Biochemist: What is the starting design, and how does it sit on the target, an HMA domain-containing protein from Myxococcota?

The target sequence is: MRAPPPRLRIREENDTMTESTNRETRLRVTGMTCMSCVRHVDHALRDLDGVAAVQVRLREGEALVEHDPARATVDEMIAALRDAGYDAAAA

The starting antibody Fv is: VH: EVQLVQSGAEVKKPGASVKVSCKASGYTFTDYIMHWVRQAPGQGLEWIGGIDLKFDLTVYRRKFQGRVTMTADTSTSTVYMELSSLRSEDTAVYYCARAADNSSLDVWGQGTLVTVSS VL: DVQVTQSPSSLSASVGDRVTITCRSSQSLQYGGGHNQLSWYLHKPGKAPQLLIYEASNRASGVPDRFSGSGSGTDFTLTISSLQPEDFATYYCMQSFYDPFTFGQGTKVEIK

Co-folded model of the target and the binder:
Amino acid sequence: MRAPPPRLRIREENDTMTESTNRETRLRVTGMTCMSCVRHVDHALRDLDGVAAVQVRLREGEALVEHDPARATVDEMIAALRDAGYDAAAA
Amino acid sequence: EVQLVQSGAEVKKPGASVKVSCKASGYTFTDYIMHWVRQAPGQGLEWIGGIDLKFDLTVYRRKFQGRVTMTADTSTSTVYMELSSLRSEDTAVYYCARAADNSSLDVWGQGTLVTVSS
Amino acid sequence: DVQVTQSPSSLSASVGDRVTITCRSSQSLQYGGGHNQLSWYLHKPGKAPQLLIYEASNRASGVPDRFSGSGSGTDFTLTISSLQPEDFATYYCMQSFYDPFTFGQGTKVEIK
Repeated sequence: MRAPPPRLRIREENDTMTESTNRETRLRVTGMTCMSCVRHVDHALRDLDGVAAVQVRLREGEALVEHDPARATVDEMIAALRDAGYDAAAA
Repeated sequence: EVQLVQSGAEVKKPGASVKVSCKASGYTFTDYIMHWVRQAPGQGLEWIGGIDLKFDLTVYRRKFQGRVTMTADTSTSTVYMELSSLRSEDTAVYYCARAADNSSLDVWGQGTLVTVSS
Repeated sequence: DVQVTQSPSSLSASVGDRVTITCRSSQSLQYGGGHNQLSWYLHKPGKAPQLLIYEASNRASGVPDRFSGSGSGTDFTLTISSLQPEDFATYYCMQSFYDPFTFGQGTKVEIK
């Protein structure tokens, strides 16, 4: 069970079922040294077009990102985090 | 006008608990982290911990871990700090303070004197 | 924990004097493109602390321009360019880059 897809796509009219193109990508994030970093990482990722959901795990040094990779690539997510002051890599 | 209004002074005996309230007004309550800071007589300022309601996160300074609990009531825009197993060393003025996005403490409550004496 | 040390612990100065207070951190407080997580506060007995400077060099809203901050990394300075009678207080720096947030020990400024 779990996280309803944060879907913005409207169901297509042709008998096709609603379809999500989103993936969940786990990023290892370095530099999260205090509790305010959770807000900073969340905001940086959510500002990207194509990011539907973010879960920041401060103790684990991770961010779980639900995104459409055609609109927000992993490289773009890493760049956004770097611009906000955090190094990141796909886990 | 952004304001943080704290509950009144408390006198407690060693071993008791105290719960200090901090009512926020003038801003969107869940948009900011709330911190607690204390100052014992003749001492400097000491950070106790903080609570982020948007991300369901609380962080406590290690020396308080196990004795402090921070909670909130969003319907009244109020944060609470409860400190248990009080000792005379816990005598201090306790402040709540709102953190700006830059992590500075931009708005402070008026302070609550907690006196622990036998 | 990151230690933050202020100097001096106290000073006496006359109205109109330039006053400088330093703050030294045991770890760099700089991240990203030059953001320094160091802030300065004014505290008078019986009153709440008041934010003066955030991110090392930015004046908080409503703070007179005689207050300025400078520095980066581990070494920071608060300057009061022309001390006024209402400026006698204890001044604190605080680092907010690492949990737990830590304050300097304070600098008491007395006006003669």

Structural biologist: All structures and effects here come from comparing computed models of the complex, not from measurements. Numbering runs sequentially along each chain.

The heavy chain covers a target helix. Heavy-chain D52 forms a salt bridge with target R39, which also hydrogen-bonds to the backbone of heavy-chain T30 and D31. Heavy-chain I33, L57 and V59 surround target M35, while heavy-chain F55 lies against target V38, R39 and D42. Light-chain CDR3 meets the loop at target T33 and C34, and light-chain Y31, in CDR1, rests on target A84.

Biochemist: What does the first step, light-chain Y98R, do?

Structural biologist: Predicted binding is unchanged. Arginine rests against target T33 as tyrosine does, suggesting that this contact needs no aromatic ring. The starting design remains the baseline, the best design so far, against which each step is judged.

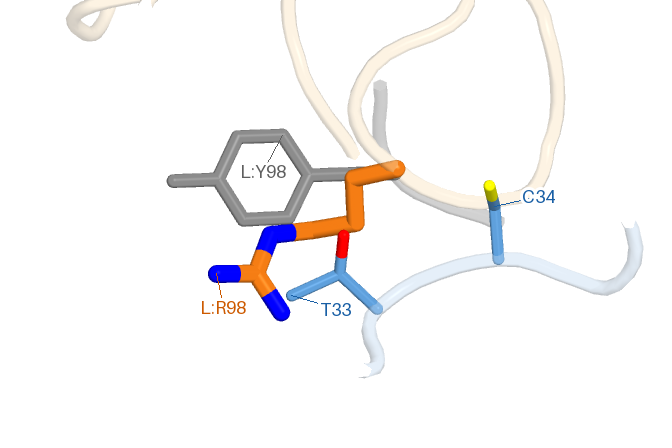
Light-chain Y98R is shown near target T33 and C34, with the old side chain gray, the new one orange and target residues blue. Each close-up shows one of several predicted models, with close polar atoms joined by dashes; a bond that most other predictions lack is treated as absent in the text.

Biochemist: What about light-chain G32V?

Structural biologist: The predicted effect is neutral. Glycine only grazes target G85, whereas valine lies against target R82 and G85. The added contact brings no clear benefit here, so the mutation is not kept.

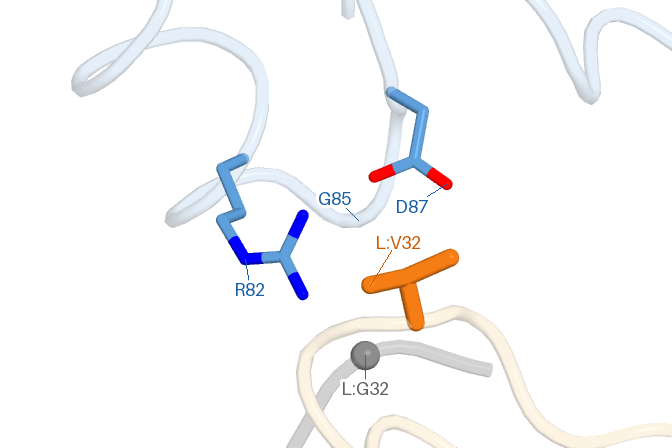
Light-chain G32V is shown with target R82, G85 and D87.

Biochemist: How does light-chain Y31L/F101I fare?

Structural biologist: It leaves predicted binding unchanged, and the baseline stays. Light-chain position 31 trades contact with target A84 for target Y86, while position 101 loses target C34 and has no consistent partner. Both mutations may be harmless, or their effects may cancel.

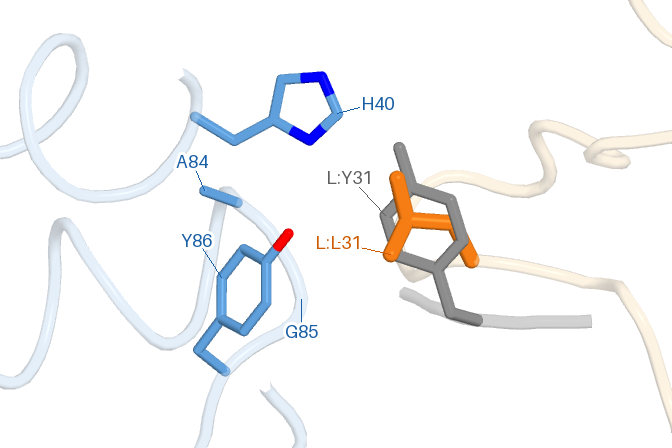
Light-chain Y31L is shown with target H40, A84, G85 and Y86.

Biochemist: And heavy-chain L57V/light-chain D99S?

Structural biologist: That pair is predicted to bind worse and is dropped. In the baseline, heavy-chain L57 touches target M35, V38 and L58. Light-chain D99 makes a backbone-to-backbone hydrogen bond with target T33, touches C34 and hydrogen-bonds to the backbone of M35. Shorter side chains might weaken either site, but the variant has no reliable modelled placement, and neither mutation can be blamed alone.

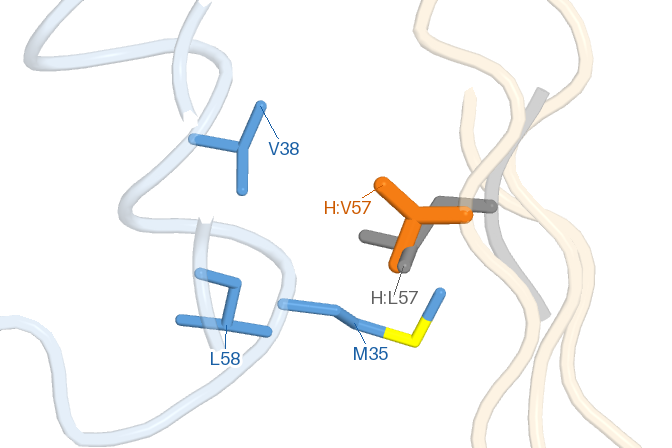
Heavy-chain L57V is shown with target M35, V38 and L58.

Biochemist: What happens with light-chain D99Y?

Structural biologist: Predicted binding is greatly reduced, so aspartate stays. The complex is too uncertain to assign new contacts. A small carboxylate suits backbone NH groups at the start of a helix, where target M35 sits, and tyrosine probably cannot reproduce that fit. The serine-containing variant is consistent with this reading.

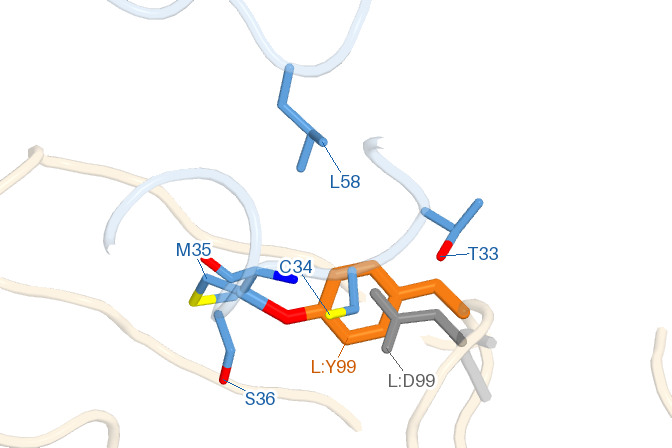
Light-chain D99Y is shown with target T33, C34, M35, S36 and L58.

Biochemist: What does heavy-chain G50L do?

Structural biologist: The predicted effect is strongly negative, and the baseline stands. This CDR2 glycine only brushes target M35. No dependable arrangement emerges with leucine, but I suspect it crowds the space that the methionine or neighbouring antibody residues need.

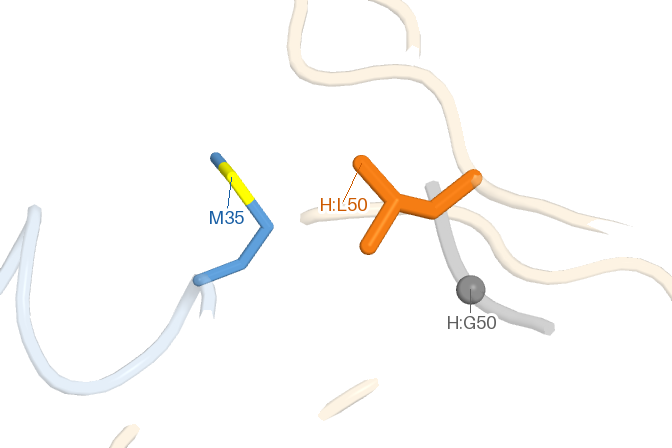
Heavy-chain G50L is shown with target M35.

Biochemist: How about heavy-chain I33M?

Structural biologist: Predicted binding stays about the same, so isoleucine is retained. Both hydrophobic side chains cover target M35, S36 and R39. A salt bridge also appears between heavy-chain D101 and target R39, without a net gain.

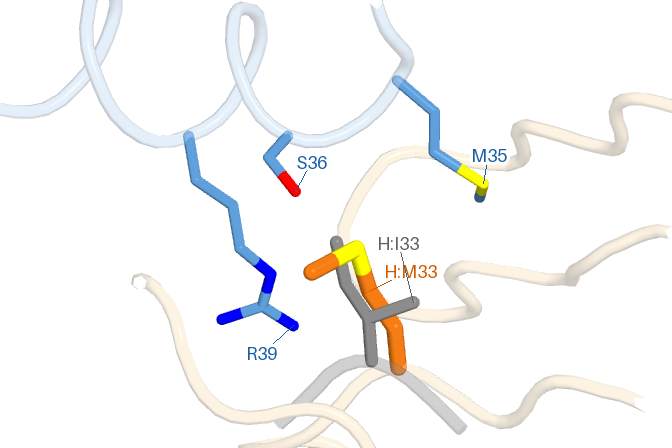
Heavy-chain I33M is shown with target M35, S36 and R39.

Biochemist: And heavy-chain G50I?

Structural biologist: It is predicted to bind far worse and is discarded. Glycine's faint contact with target M35 again gives way to a complex that cannot be placed reliably. Since leucine and isoleucine both fare badly, the likely value of glycine is the room it leaves.

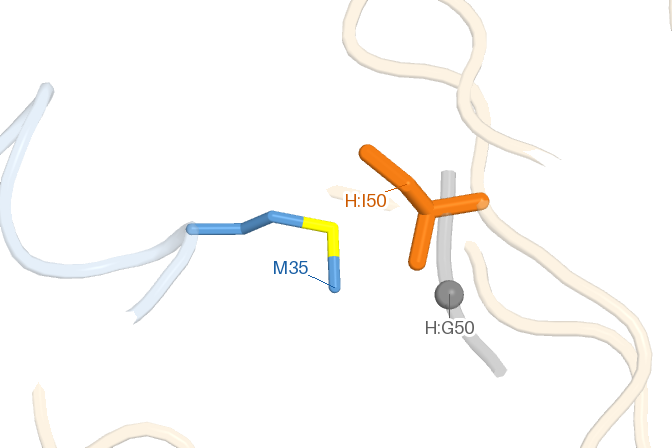
Heavy-chain G50I is shown with target M35.

Biochemist: What comes of light-chain Y31R?

Structural biologist: Predicted binding is improved, making this the new baseline. Where tyrosine rests on target A84, arginine hydrogen-bonds to target T33 and the backbone of target G31, and lies against G85 and Y86. Light-chain F97 also gains packing with target T33. Arginine's reach and hydrogen-bond donors seem to let it bridge two target loops, which the leucine tried earlier does not do.

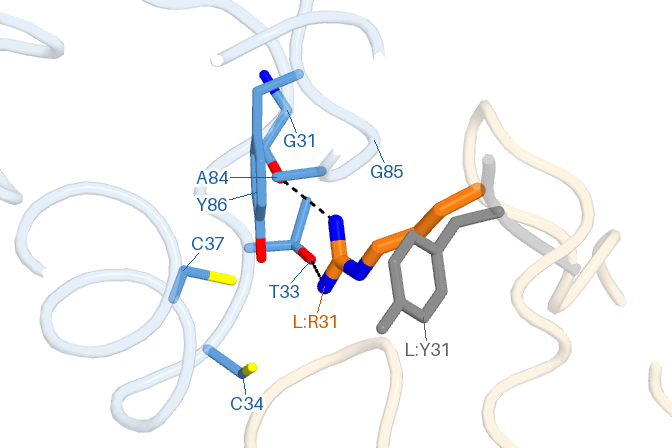
Light-chain Y31R is shown with target residues including G31, T33, A84, G85 and Y86.

Biochemist: On that baseline, what does light-chain Y98M do?

Structural biologist: The predicted effect is neutral, and tyrosine stays. Methionine preserves the contact with target T33, although light-chain F97 loses its packing there. Position 98 again looks tolerant of different chemistry.

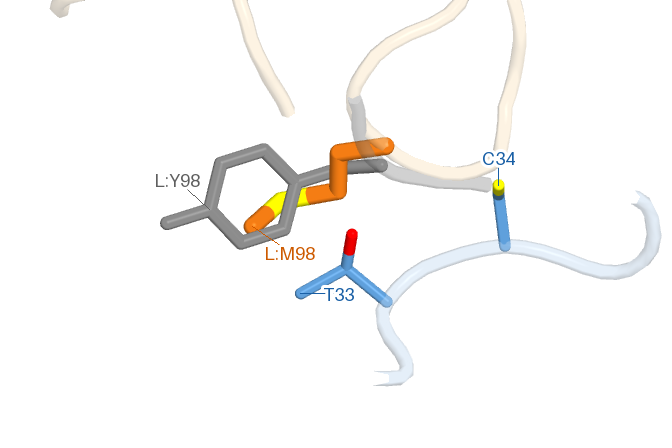
Light-chain Y98M is shown with target T33 and C34.

Biochemist: What about light-chain G33N?

Structural biologist: This variant is predicted to bind better and becomes the baseline. Glycine scarcely reaches target R82, but asparagine hydrogen-bonds to the backbone of target D83 and A84 and sits against A84 and G85. Its amide appears well suited to this loop's exposed backbone. That apparently outweighs the packing lost between heavy-chain H35 and target M35, and between light-chain R31 and target G85.

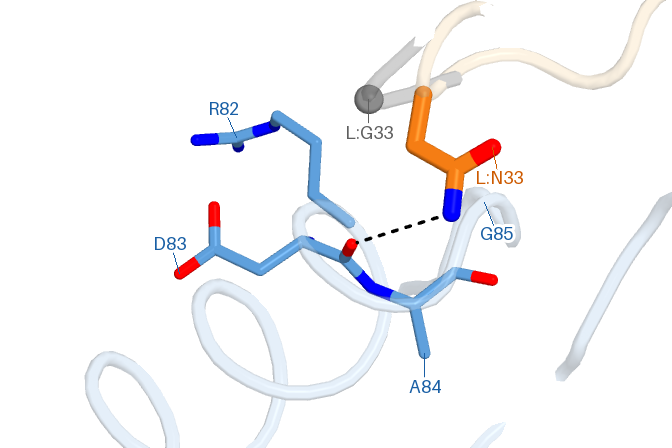
Light-chain G33N is shown with target R82, D83, A84 and G85.

Biochemist: How does light-chain Y98A fare?

Structural biologist: Predicted binding is unchanged, so it is not carried forward. Tyrosine's packing against target T33 dwindles to a light touch on T33 and C34, while light-chain N33 adds packing with target D83. Alongside arginine and methionine, alanine suggests that this side chain contributes little.

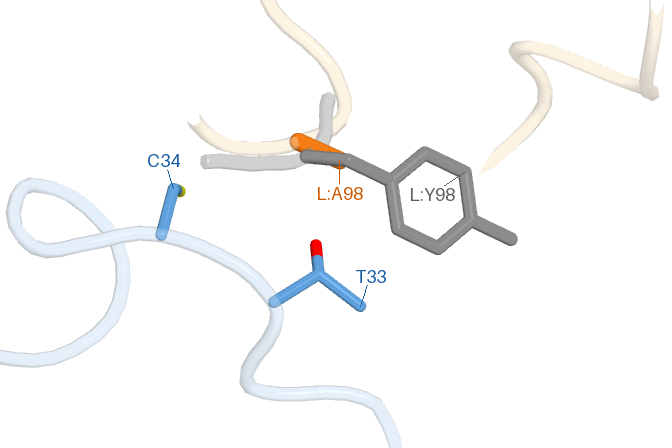
Light-chain Y98A is shown with target T33 and C34.

Biochemist: What happens with heavy-chain Y32H/light-chain G32V?

Structural biologist: The predicted effect is positive, and both mutations enter the baseline. Heavy-chain position 32 only skims target R39 before and after. Light-chain V32 replaces a marginal contact with target G85 by packing across R82, G85, Y86 and D87. Light-chain R31 regains target G85, while light-chain N33 loses its packing with target A84.

Valine alone is neutral in the starting design, so it may fit better between light-chain R31 and N33. However, no variant separates it from the histidine in this setting, so the credit belongs to the pair.

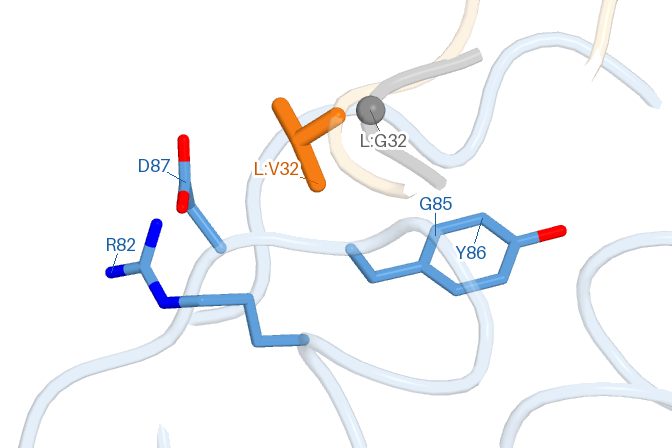
Light-chain G32V is shown with target R82, G85, Y86 and D87.

Biochemist: And heavy-chain D52W?

Structural biologist: Predicted binding is sharply reduced, so aspartate is kept. Tryptophan lies against target V38 and R39 but cannot form the salt bridge. Target R39 also loses its hydrogen bond to heavy-chain T30 and its packing with heavy-chain F55. New salt bridges join heavy-chain K54 to target D42 and heavy-chain D101 to target R39, though that lysine also nears the like charge of target R46. The likely cost is that a bulky, uncharged ring disrupts the network around R39.

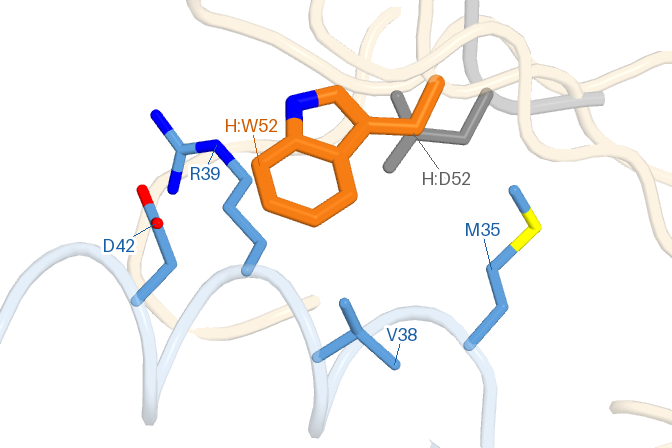
Heavy-chain D52W is shown with target M35, V38, R39 and D42.

Biochemist: What does light-chain F97R do?

Structural biologist: It makes no clear difference to predicted binding, and the baseline holds. Packing against target T33 disappears, but the hydrogen bond to it survives. That bond uses the antibody's backbone, which may explain why the side chain can change.

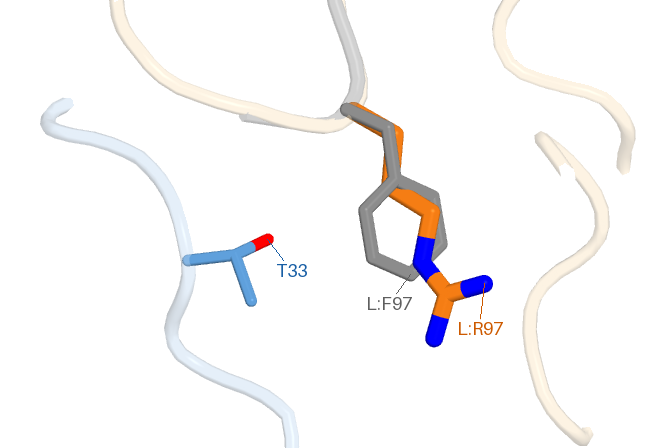
Light-chain F97R is shown with target T33.

Biochemist: How about light-chain N33L?

Structural biologist: It is predicted to bind worse, so asparagine remains. Leucine touches target R82, giving up the hydrogen bonds to the backbone of D83 and A84 and the packing with D83 and G85. Heavy-chain L57 also loses target V38, and light-chain V32 loses target D87. New hydrogen bonds link heavy-chain S103 to target H40, and light-chain V32 and H35 to the target loop's backbone, but do not appear to compensate. As leucine is similar in size, asparagine's polar amide is probably what matters.

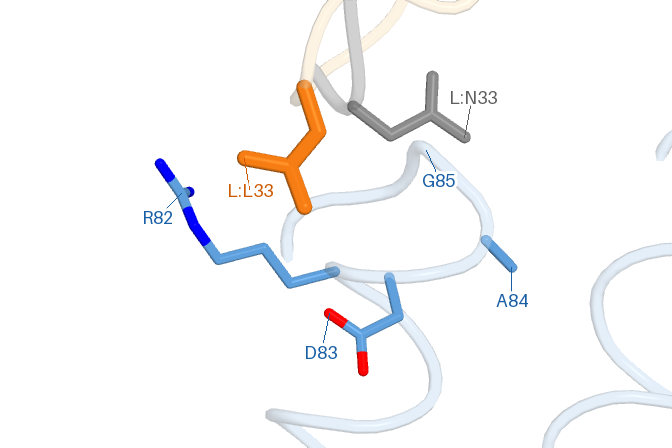
Light-chain N33L is shown with target R82, D83, A84 and G85.

Biochemist: What comes of heavy-chain K54L/T58I?

Structural biologist: Predicted binding is unchanged, and neither mutation is kept. Heavy-chain K54 hydrogen-bonds to target H43 in this baseline, whereas leucine leans on target R39. Heavy-chain position 58 loses its faint contact with target M35. The lost contacts may be minor, or offset by the new one.

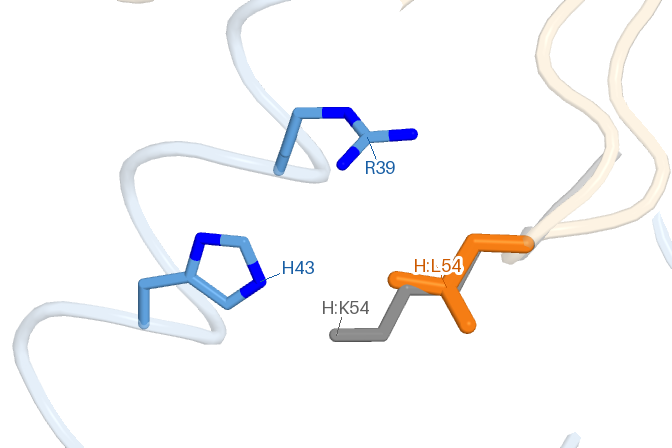
Heavy-chain K54L is shown with target R39 and H43.

Biochemist: Which design is best overall?

Structural biologist: The one carrying heavy-chain Y32H and light-chain Y31R/G32V/G33N. It is predicted to bind far better than the start, and its interface is modelled with confidence.

Its sequence is: VH: EVQLVQSGAEVKKPGASVKVSCKASGYTFTDHIMHWVRQAPGQGLEWIGGIDLKFDLTVYRRKFQGRVTMTADTSTSTVYMELSSLRSEDTAVYYCARAADNSSLDVWGQGTLVTVSS VL: DVQVTQSPSSLSASVGDRVTITCRSSQSLQRVNGHNQLSWYLHKPGKAPQLLIYEASNRASGVPDRFSGSGSGTDFTLTISSLQPEDFATYYCMQSFYDPFTFGQGTKVEIK

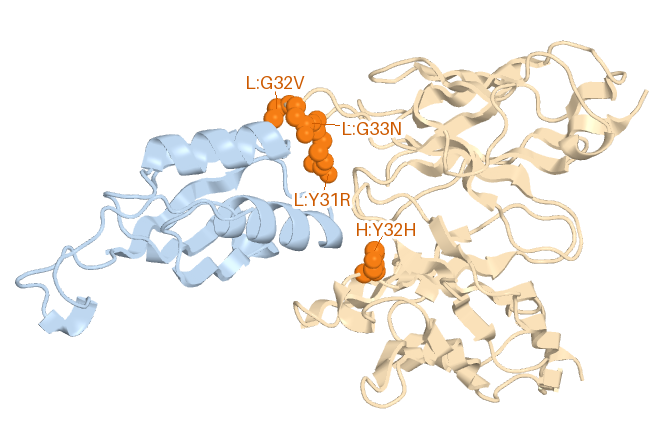
The whole final complex is shown with the target pale blue, the binder pale orange and side chains that differ from the start as orange spheres.

Biochemist: So what does this target want from a binder?

Structural biologist: The predictions favor a light-chain CDR1 that engages the backbone of the target's loops. That means a long hydrogen-bond donor, arginine, at light-chain position 31 and a small amide, asparagine, at 33. Valine between them is favored together with heavy-chain H32.

They also favor keeping two aspartates: heavy-chain D52 against target R39, and light-chain D99 at the start of the target helix. Hydrophobic side chains at heavy-chain positions 33, 57 and 59 surround target M35, with glycine at heavy-chain 50 apparently leaving room. Light-chain positions 97 and 98 tolerate the substitutions tried.

The predictions argue against bulk at heavy-chain 50, large aromatics in place of either aspartate, and a hydrophobic replacement for light-chain N33. Extra contacts alone do not ensure better predicted binding, particularly when they displace a well-placed polar group.